# Recognition of a YCII-related domain-containing protein by a minibinder

The target is a YCII-related domain-containing protein, or possibly one domain of it.

Target sequence: MRVMVMVKATEDSEEGIMPSTDLFEAMGKFNEELANAGIMLSGDGLKPSKLGKRVAFDGASRRVIDGPFAETRELVAGYWIWEVKDMAEAVEWVKRCPNPMPGPSEIEIRPFYEMADFAEIASPEGQASHDRAGEKVAARDGKAG

Starting binder sequence: EIYRIIFEYLKKEGIDPLDAWQALMSFNRRSLRFLKKFLKKTKDPEVKEALEELLKVKEKVFR

A model of the two together, with the target as the first chain:
């Protein structure tokens, strides 16, 4: 199963405060472990929400909202995508992660929808079309390197 | 150790510290190309070795 693993923002990350060198090295080592275990599919960091925008949809209305955004603990500072056996495995890997922030923080784990989640509503033709789209994206990513 | 070596090199090359940090931690094709550019550019053997080691790990994800 695939999971999105979200490093939740803190006041420090929202202020753009750099991690310490020790945290830097610890996180790099953890990422190497994930890569070597075949767990990591991708990972990236996000800039503070003050550099972000939201577009609010309401009927025909499209309203642009500038950051920073409220509820820091609901914001995302970084993420991974992992391939794991189950949620229990994802939790155990996250427990091995160094704290990604200078102070108390949280990492949120959320499963992706998978093809099995669509099987009861998909026709055989719909299923084949969805599989072809996935293959095309994978081929593009391989050639983009 | 390799992260510190590369980070200091990227800063010296004028890369914003947060962008340098993100490039080191990211596992995507864009960061892979970015780091490969500096691997070709650098003349410092220590930086070159550090970049080669980091890129070896990242390429395991994007073979």
């Amino acid at each position: 199963m695939r999971v999105m693993v979200m490093v939740k923002a803190t006041e420090d990350s929202e202020e753009g405060i750099m991690p310490s060198t020790d945290l830097f090295e610890a996180m790099g080592k953890f990422n190497e472990e994930l890569a070597n275990a075949g767990i990591m599919l991708s990972g990236d960091g996000l800039k503070p929400s003050k550099l972000g925008k939201r577009v609010a949809f309401d009927g025909a209305s499209r309203r642009v909202i500038d950051g920073p955004f409220a509820e820091t603990r609901e914001l995302v500072a970084g993420y991974w995508i992992w391939e794991v056996k189950d949620m229990a495995e994802a939790v155990e890997w996250v427990k091995r992660c160094p704290n990604p922030m200078p102070g108390p923080s949280e990492i949120e784990i959320r499963p992706f929808y998978e093809m099995a989640d669509f099987a009861e509503i998909a026709s055989p033709e719909g299923q084949a079309s969805h599989d072809r789209a996935g293959e095309k994206v994978a081929a593009r990513d391989g050639k983009a390197g | 150790e390799i992260y510190r070596i590369i980070f200091e090199y990227l800063k010296k090359e004028g890369i914003d510290p947060l962008d340098a940090w993100q490039a080191l931690m990211s596992f995507n094709r864009r960061s892979l190309r970015f780091l490969k550019k500096f691997l070709k550019k650098t003349k410092d053997p220590e930086v070159k070795e550090a970049l080669e080691e980091l890129l070896k790990v990242k390429e395991k994800v994007f073979r």

Every structure and effect on binding described here is a prediction model's presumably reasonable estimate, and none has been measured.

## Round 1: Leu24

The first edit changes binder leucine 24 to isoleucine. Leu24, in the second helix, has no lasting contact with the target.

The edit is predicted to boost binding, and this design becomes the parent sequence. Ile24 makes no lasting contact either, but binder Arg4 gains a salt bridge with target Asp22, binder Trp21 reaches target Thr21, and binder Phe7 leaves target Met18. The differently branched side chain may act indirectly, by adjusting how the helices sit.

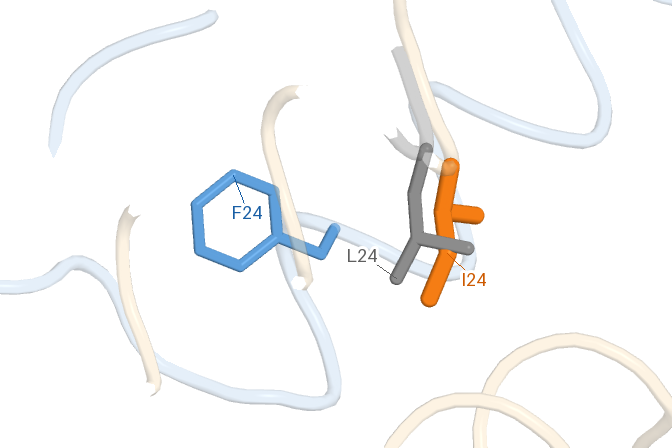
Leucine 24 to isoleucine near target Phe24, with the old side chain gray, the new one orange and target residues blue. Here and below, any dashes link polar atoms that lie close in one sampled model; the description keeps to bonds found in a majority of the models.

## Round 2: Phe27

Binder phenylalanine 27 is changed to methionine. From its loop, Phe27 rests against target Asn31, Met40 and Ser42 and forms a backbone-to-backbone hydrogen bond with Gly43.

Predicted binding is weaker. Methionine keeps these contacts, although binder Val61 loses touch with target Ala35. A flexible chain probably fills the site less well than a broad, rigid ring.

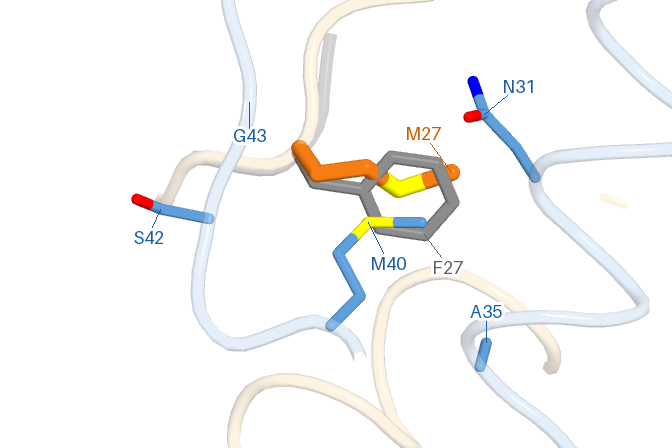
Phenylalanine 27 to methionine, with target Asn31, Met40, Ser42 and Gly43.

## Round 3: Phe27

This round changes binder phenylalanine 27 to lysine, replacing the ring that lies against target Asn31, Met40 and Ser42.

By the model, the design is much less likely to bind. No reliable bound arrangement emerges, so its contacts cannot be read. Burying a charge beside target Met40 is plausibly costly, on top of losing the ring.

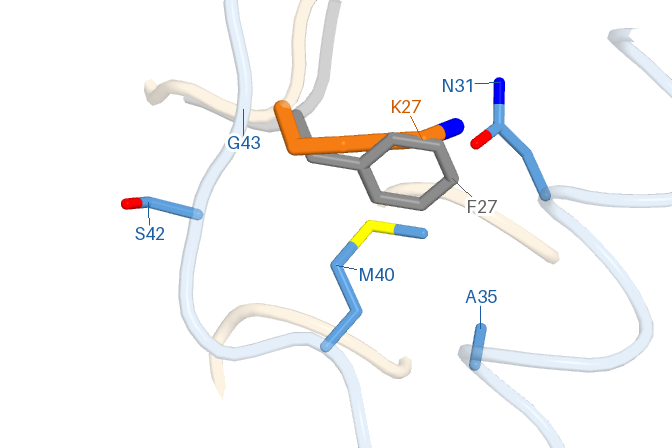
Phenylalanine 27 to lysine, with target Asn31, Met40, Ser42 and Gly43.

## Round 4: Tyr3

In the binder's first helix, tyrosine 3 is changed to glutamate. Tyr3 lies across target Gly28, Lys29 and Glu32, hydrogen bonding to Glu32 and to the backbone of Gly28.

The edit is predicted to diminish binding. Glu3 keeps none of these interactions and brings negative charge close to target Glu32. Glycine leaves a flat spot on a helix that a ring can cover, so lost packing and repulsion probably both contribute.

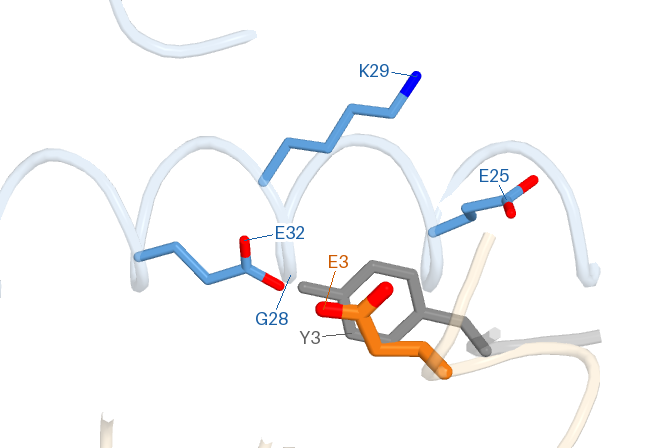
Tyrosine 3 to glutamate, with target Glu25, Gly28, Lys29 and Glu32.

## Round 5: Trp21

Next comes binder tryptophan 21 to tyrosine. Trp21 projects from the second helix onto target Thr21 and Phe24.

The change is predicted to be tolerated without a clear gain, so the parent sequence stays. Tyr21 keeps target Phe24 and trades Thr21 for Met18 and Pro19, while binder Tyr3 and Phe7 also reach that phenylalanine. This largely nonpolar patch seems able to accept different packing arrangements.

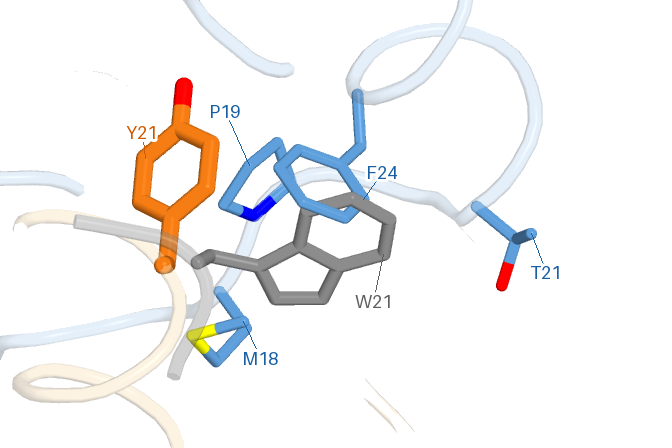
Tryptophan 21 to tyrosine, with target Met18, Pro19, Thr21 and Phe24.

## Round 6: Val57

The edit is binder valine 57 to arginine, in the fourth helix, where the valine leans against target Glu32.

This is predicted to be severely damaging. Arg57 forms a salt bridge with target Glu32, and binder Asp19 gains one with target Lys47, but binder Tyr3 no longer packs against Glu32. The long, charged side chain may disturb a close fit that is worth more than the new ion pairs.

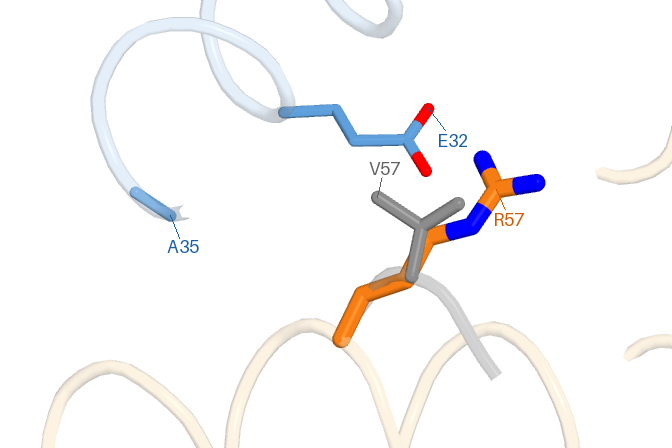
Valine 57 to arginine, with target Glu32 and Ala35.

## Round 7: Phe27 and Arg29

Two binder edits come together: phenylalanine 27 to arginine and arginine 29 to methionine. Phe27 occupies the site around target Met40, while Arg29, in the third helix, only grazes target Gly145.

Predicted binding is far weaker, and the model cannot place the binder with confidence. The edits cannot be separated, though the result resembles that of lysine alone at position 27.

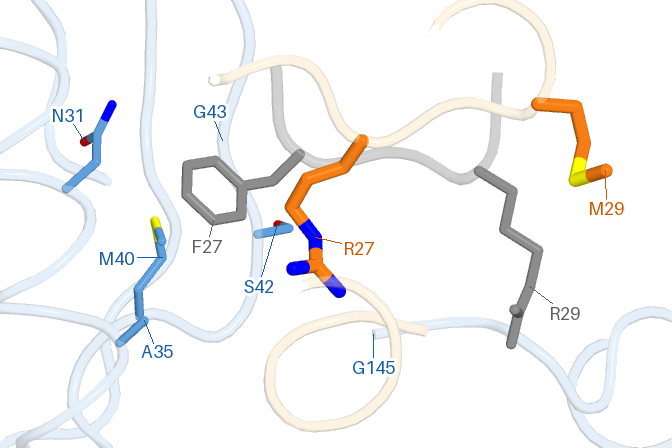
Phenylalanine 27 to arginine and arginine 29 to methionine, with target Asn31, Met40, Ser42 and Gly145.

## Round 8: Glu1

At the binder's amino terminus, glutamate 1 is changed to glycine. In the parent sequence, Glu1 sits close to the similarly charged target Glu25.

The edit is predicted to be advantageous and is carried forward. Gly1 makes only glancing contact with target Glu25, so the likely benefit is relief of repulsion.

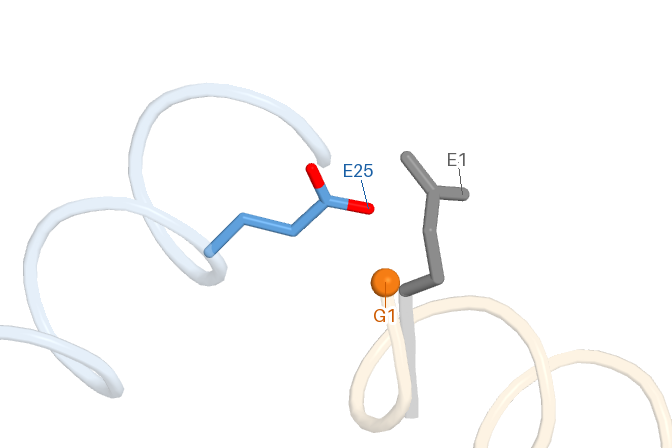
Glutamate 1 to glycine, with target Glu25.

## Round 9: Val57

Binder valine 57, the neighbor of target Glu32, is now changed to leucine.

Predicted binding is about the same, and valine stays. Leu57 touches target Ala35 as well as Glu32. Set beside the arginine result, this suggests room for a slightly larger nonpolar group, with little reward for filling it.

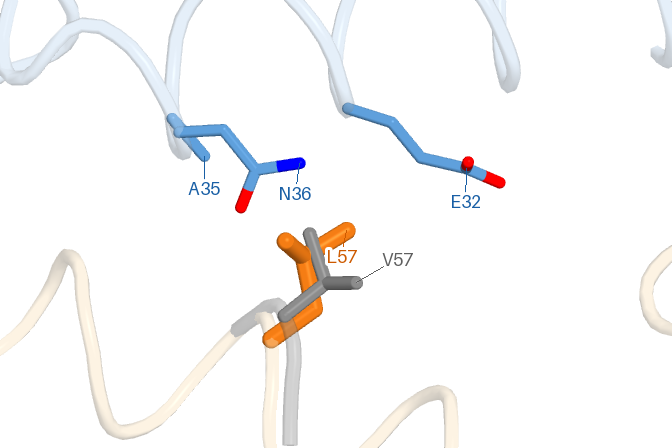
Valine 57 to leucine, with target Glu32, Ala35 and Asn36.

## Round 10: Trp21

This edit takes binder tryptophan 21 to isoleucine, replacing the ring that meets target Thr21 and Phe24.

By the model, the design is about as likely to bind as the parent sequence, which is retained. Like tyrosine, isoleucine contacts target Met18, Pro19 and Phe24, and binder Tyr3 and Ile24 also reach that phenylalanine. Nonpolar cover appears sufficient here, aromatic or not.

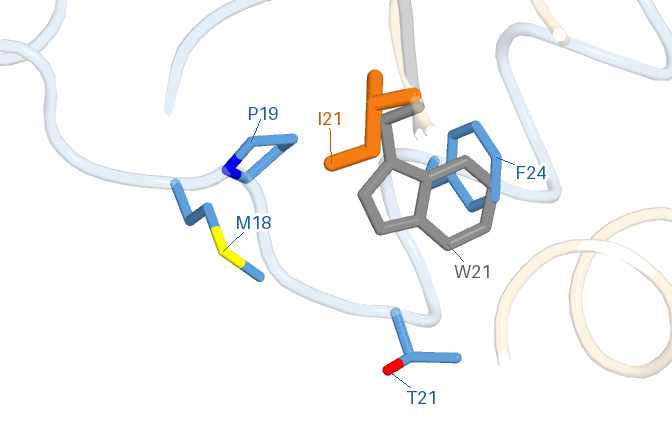
Tryptophan 21 to isoleucine, with target Met18, Pro19, Thr21 and Phe24.

## Round 11: Phe27

Binder phenylalanine 27 is changed to leucine. The ring spans target Asn31 on a helix and Met40 and Ser42 along the adjoining loop and strand.

The edit is predicted to diminish binding sharply. Leu27 keeps target Met40, Ser42 and the backbone bond to Gly43, but loses Asn31. Hydrophobicity alone seems insufficient. Reach may also matter, since the longer methionine retains Asn31 and suffers less.

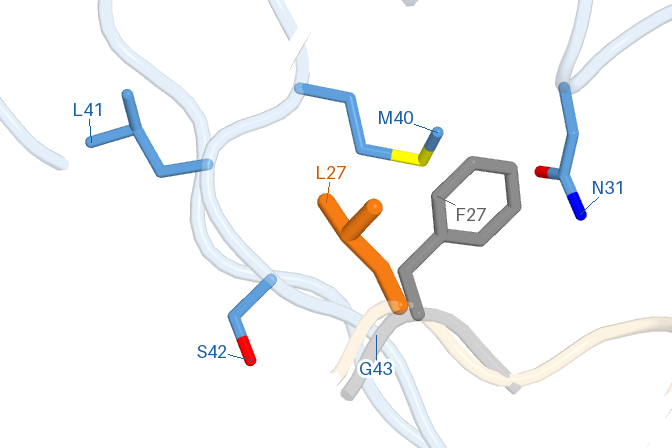
Phenylalanine 27 to leucine, with target Asn31, Met40, Ser42 and Gly43.

## Round 12: Ile2 and Gln22

The binder receives two edits, isoleucine 2 to lysine and glutamine 22 to asparagine. Ile2, in the first helix, just brushes target Glu32. Gln22, in the second, has no persistent target contact in the parent sequence.

Together they are predicted to boost binding, and both enter the parent sequence. Lys2 forms a salt bridge with target Glu32, and Asn22 hydrogen bonds to target Asp44 and the backbone of Gly45. Binder Met25 gains a backbone hydrogen bond to target Asn31, while binder Ser26 exchanges its hydrogen bond to Asp44 for simple packing. Both new side chains suit these acidic surroundings, but neither can be credited alone.

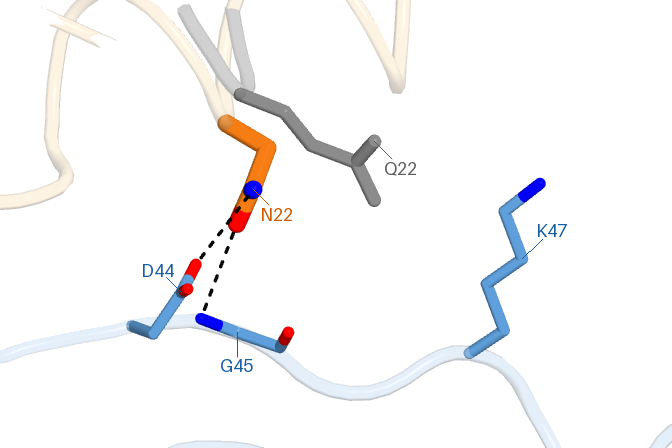
Glutamine 22 to asparagine, with target Asp44, Gly45 and Lys47.

## Round 13: Ile15 and Ser26

Two binder loop edits are paired: isoleucine 15 to valine and serine 26 to glycine. Ile15 has no regular target partner, and Ser26 rests against target Asp44.

The pair is predicted to be damaging. Val15 also lacks a partner, and Gly26 loses Asp44, only skimming target Gly43. Binder Arg4 loses its salt bridges with target Asp22 and Glu25. A looser loop or altered internal packing could be responsible, and the two edits cannot be disentangled.

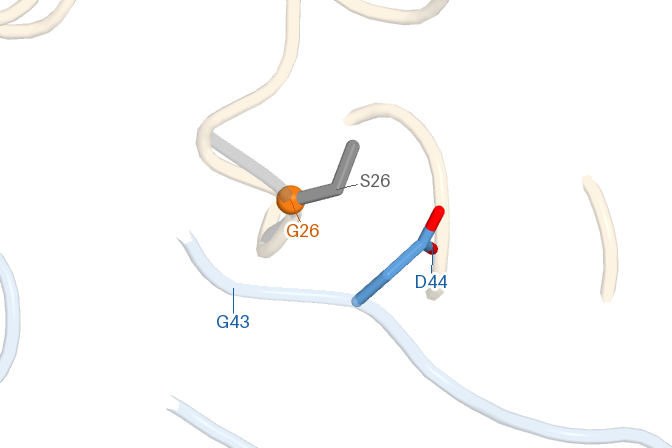
Serine 26 to glycine, with target Gly43 and Asp44.

## Round 14: Ile24

Binder isoleucine 24, which has no sustained target contact, is changed to valine.

Predicted binding is weaker. Val24 touches target Phe24, but binder Arg4 loses its salt bridge with target Glu25, and binder Trp21 leaves target Thr21. With isoleucine ahead of both leucine and valine, size and branching together may position the neighboring side chains.

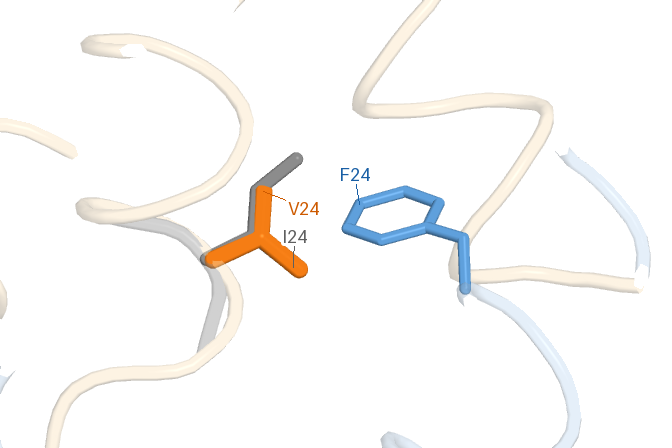
Isoleucine 24 to valine, with target Phe24.

## Round 15: Phe27

Binder phenylalanine 27 to leucine is tried on the current parent sequence, where the ring touches target Ala35 in addition to Asn31, Met40 and Ser42.

The model again finds the design much less likely to bind. Leu27 keeps the backbone bond to target Gly43 but reaches neither Asn31 nor Ala35, supporting the inference that this residue must span the site from strand to helix.

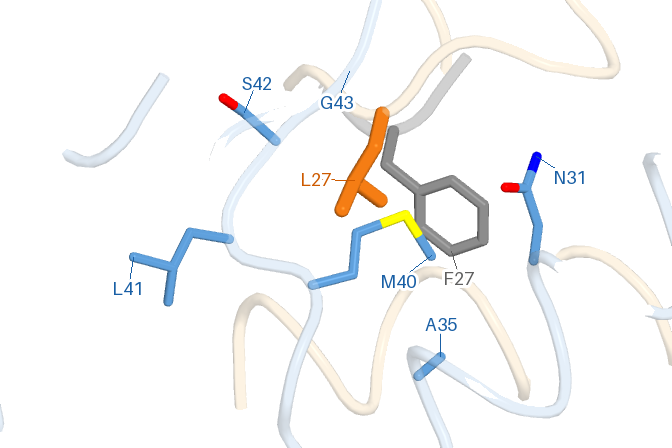
Phenylalanine 27 to leucine, with target Asn31, Ala35, Met40, Ser42 and Gly43.

## Round 16: Arg29

Binder arginine 29 is changed to glutamate. In the parent sequence, Arg29 has no stable contact with the target.

The charge reversal is predicted to be neutral and is not kept. Glu29 finds no stable partner either, suggesting that this position lies outside the working interface.

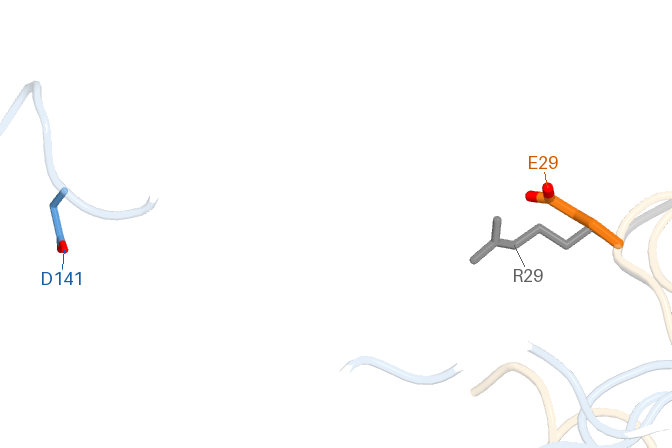
Arginine 29 to glutamate, with target Asp141.

## What the predictions favor

The best design comes from round 12 and carries glutamate 1 to glycine, isoleucine 2 to lysine, glutamine 22 to asparagine and leucine 24 to isoleucine. Its interface is confidently modelled, and its predicted binding is far stronger than that of the starting binder.

Final sequence: GKYRIIFEYLKKEGIDPLDAWNAIMSFNRRSLRFLKKFLKKTKDPEVKEALEELLKVKEKVFR

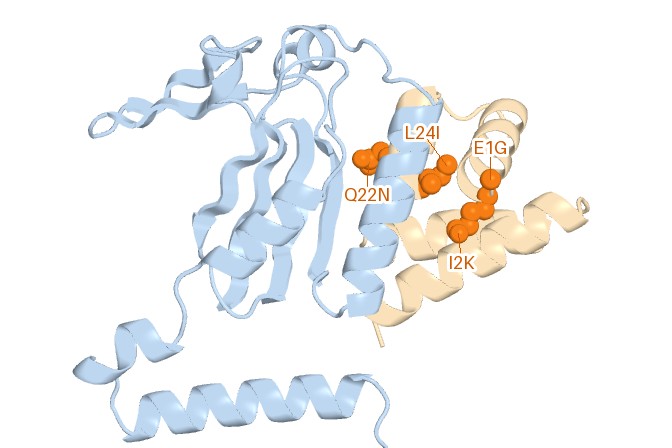
The final complex, with the target pale blue, the binder pale orange and side chains that differ from the start as orange spheres.

Above all, the predictions favor phenylalanine at binder position 27, filling the site formed by target Asn31, Ala35, Met40 and Ser42 while its backbone pairs with Gly43. They also favor binder Tyr3 over target Gly28 and Glu32, a compact nonpolar residue at 57, and isoleucine at 24, apparently as indirect support. Position 21 accepts varied hydrophobic side chains against target Phe24.

The target's acidic residues appear best met by positive charges and hydrogen bond donors: binder Lys2 at Glu32, Arg4 at Asp22 and Glu25, and Asn22 and Asn28 at Asp44, though none of these is tested alone. The predictions argue against acidic side chains at binder positions 1 and 3, against aliphatic or positively charged replacements for Phe27, and against arginine at 57, even though it forms a salt bridge.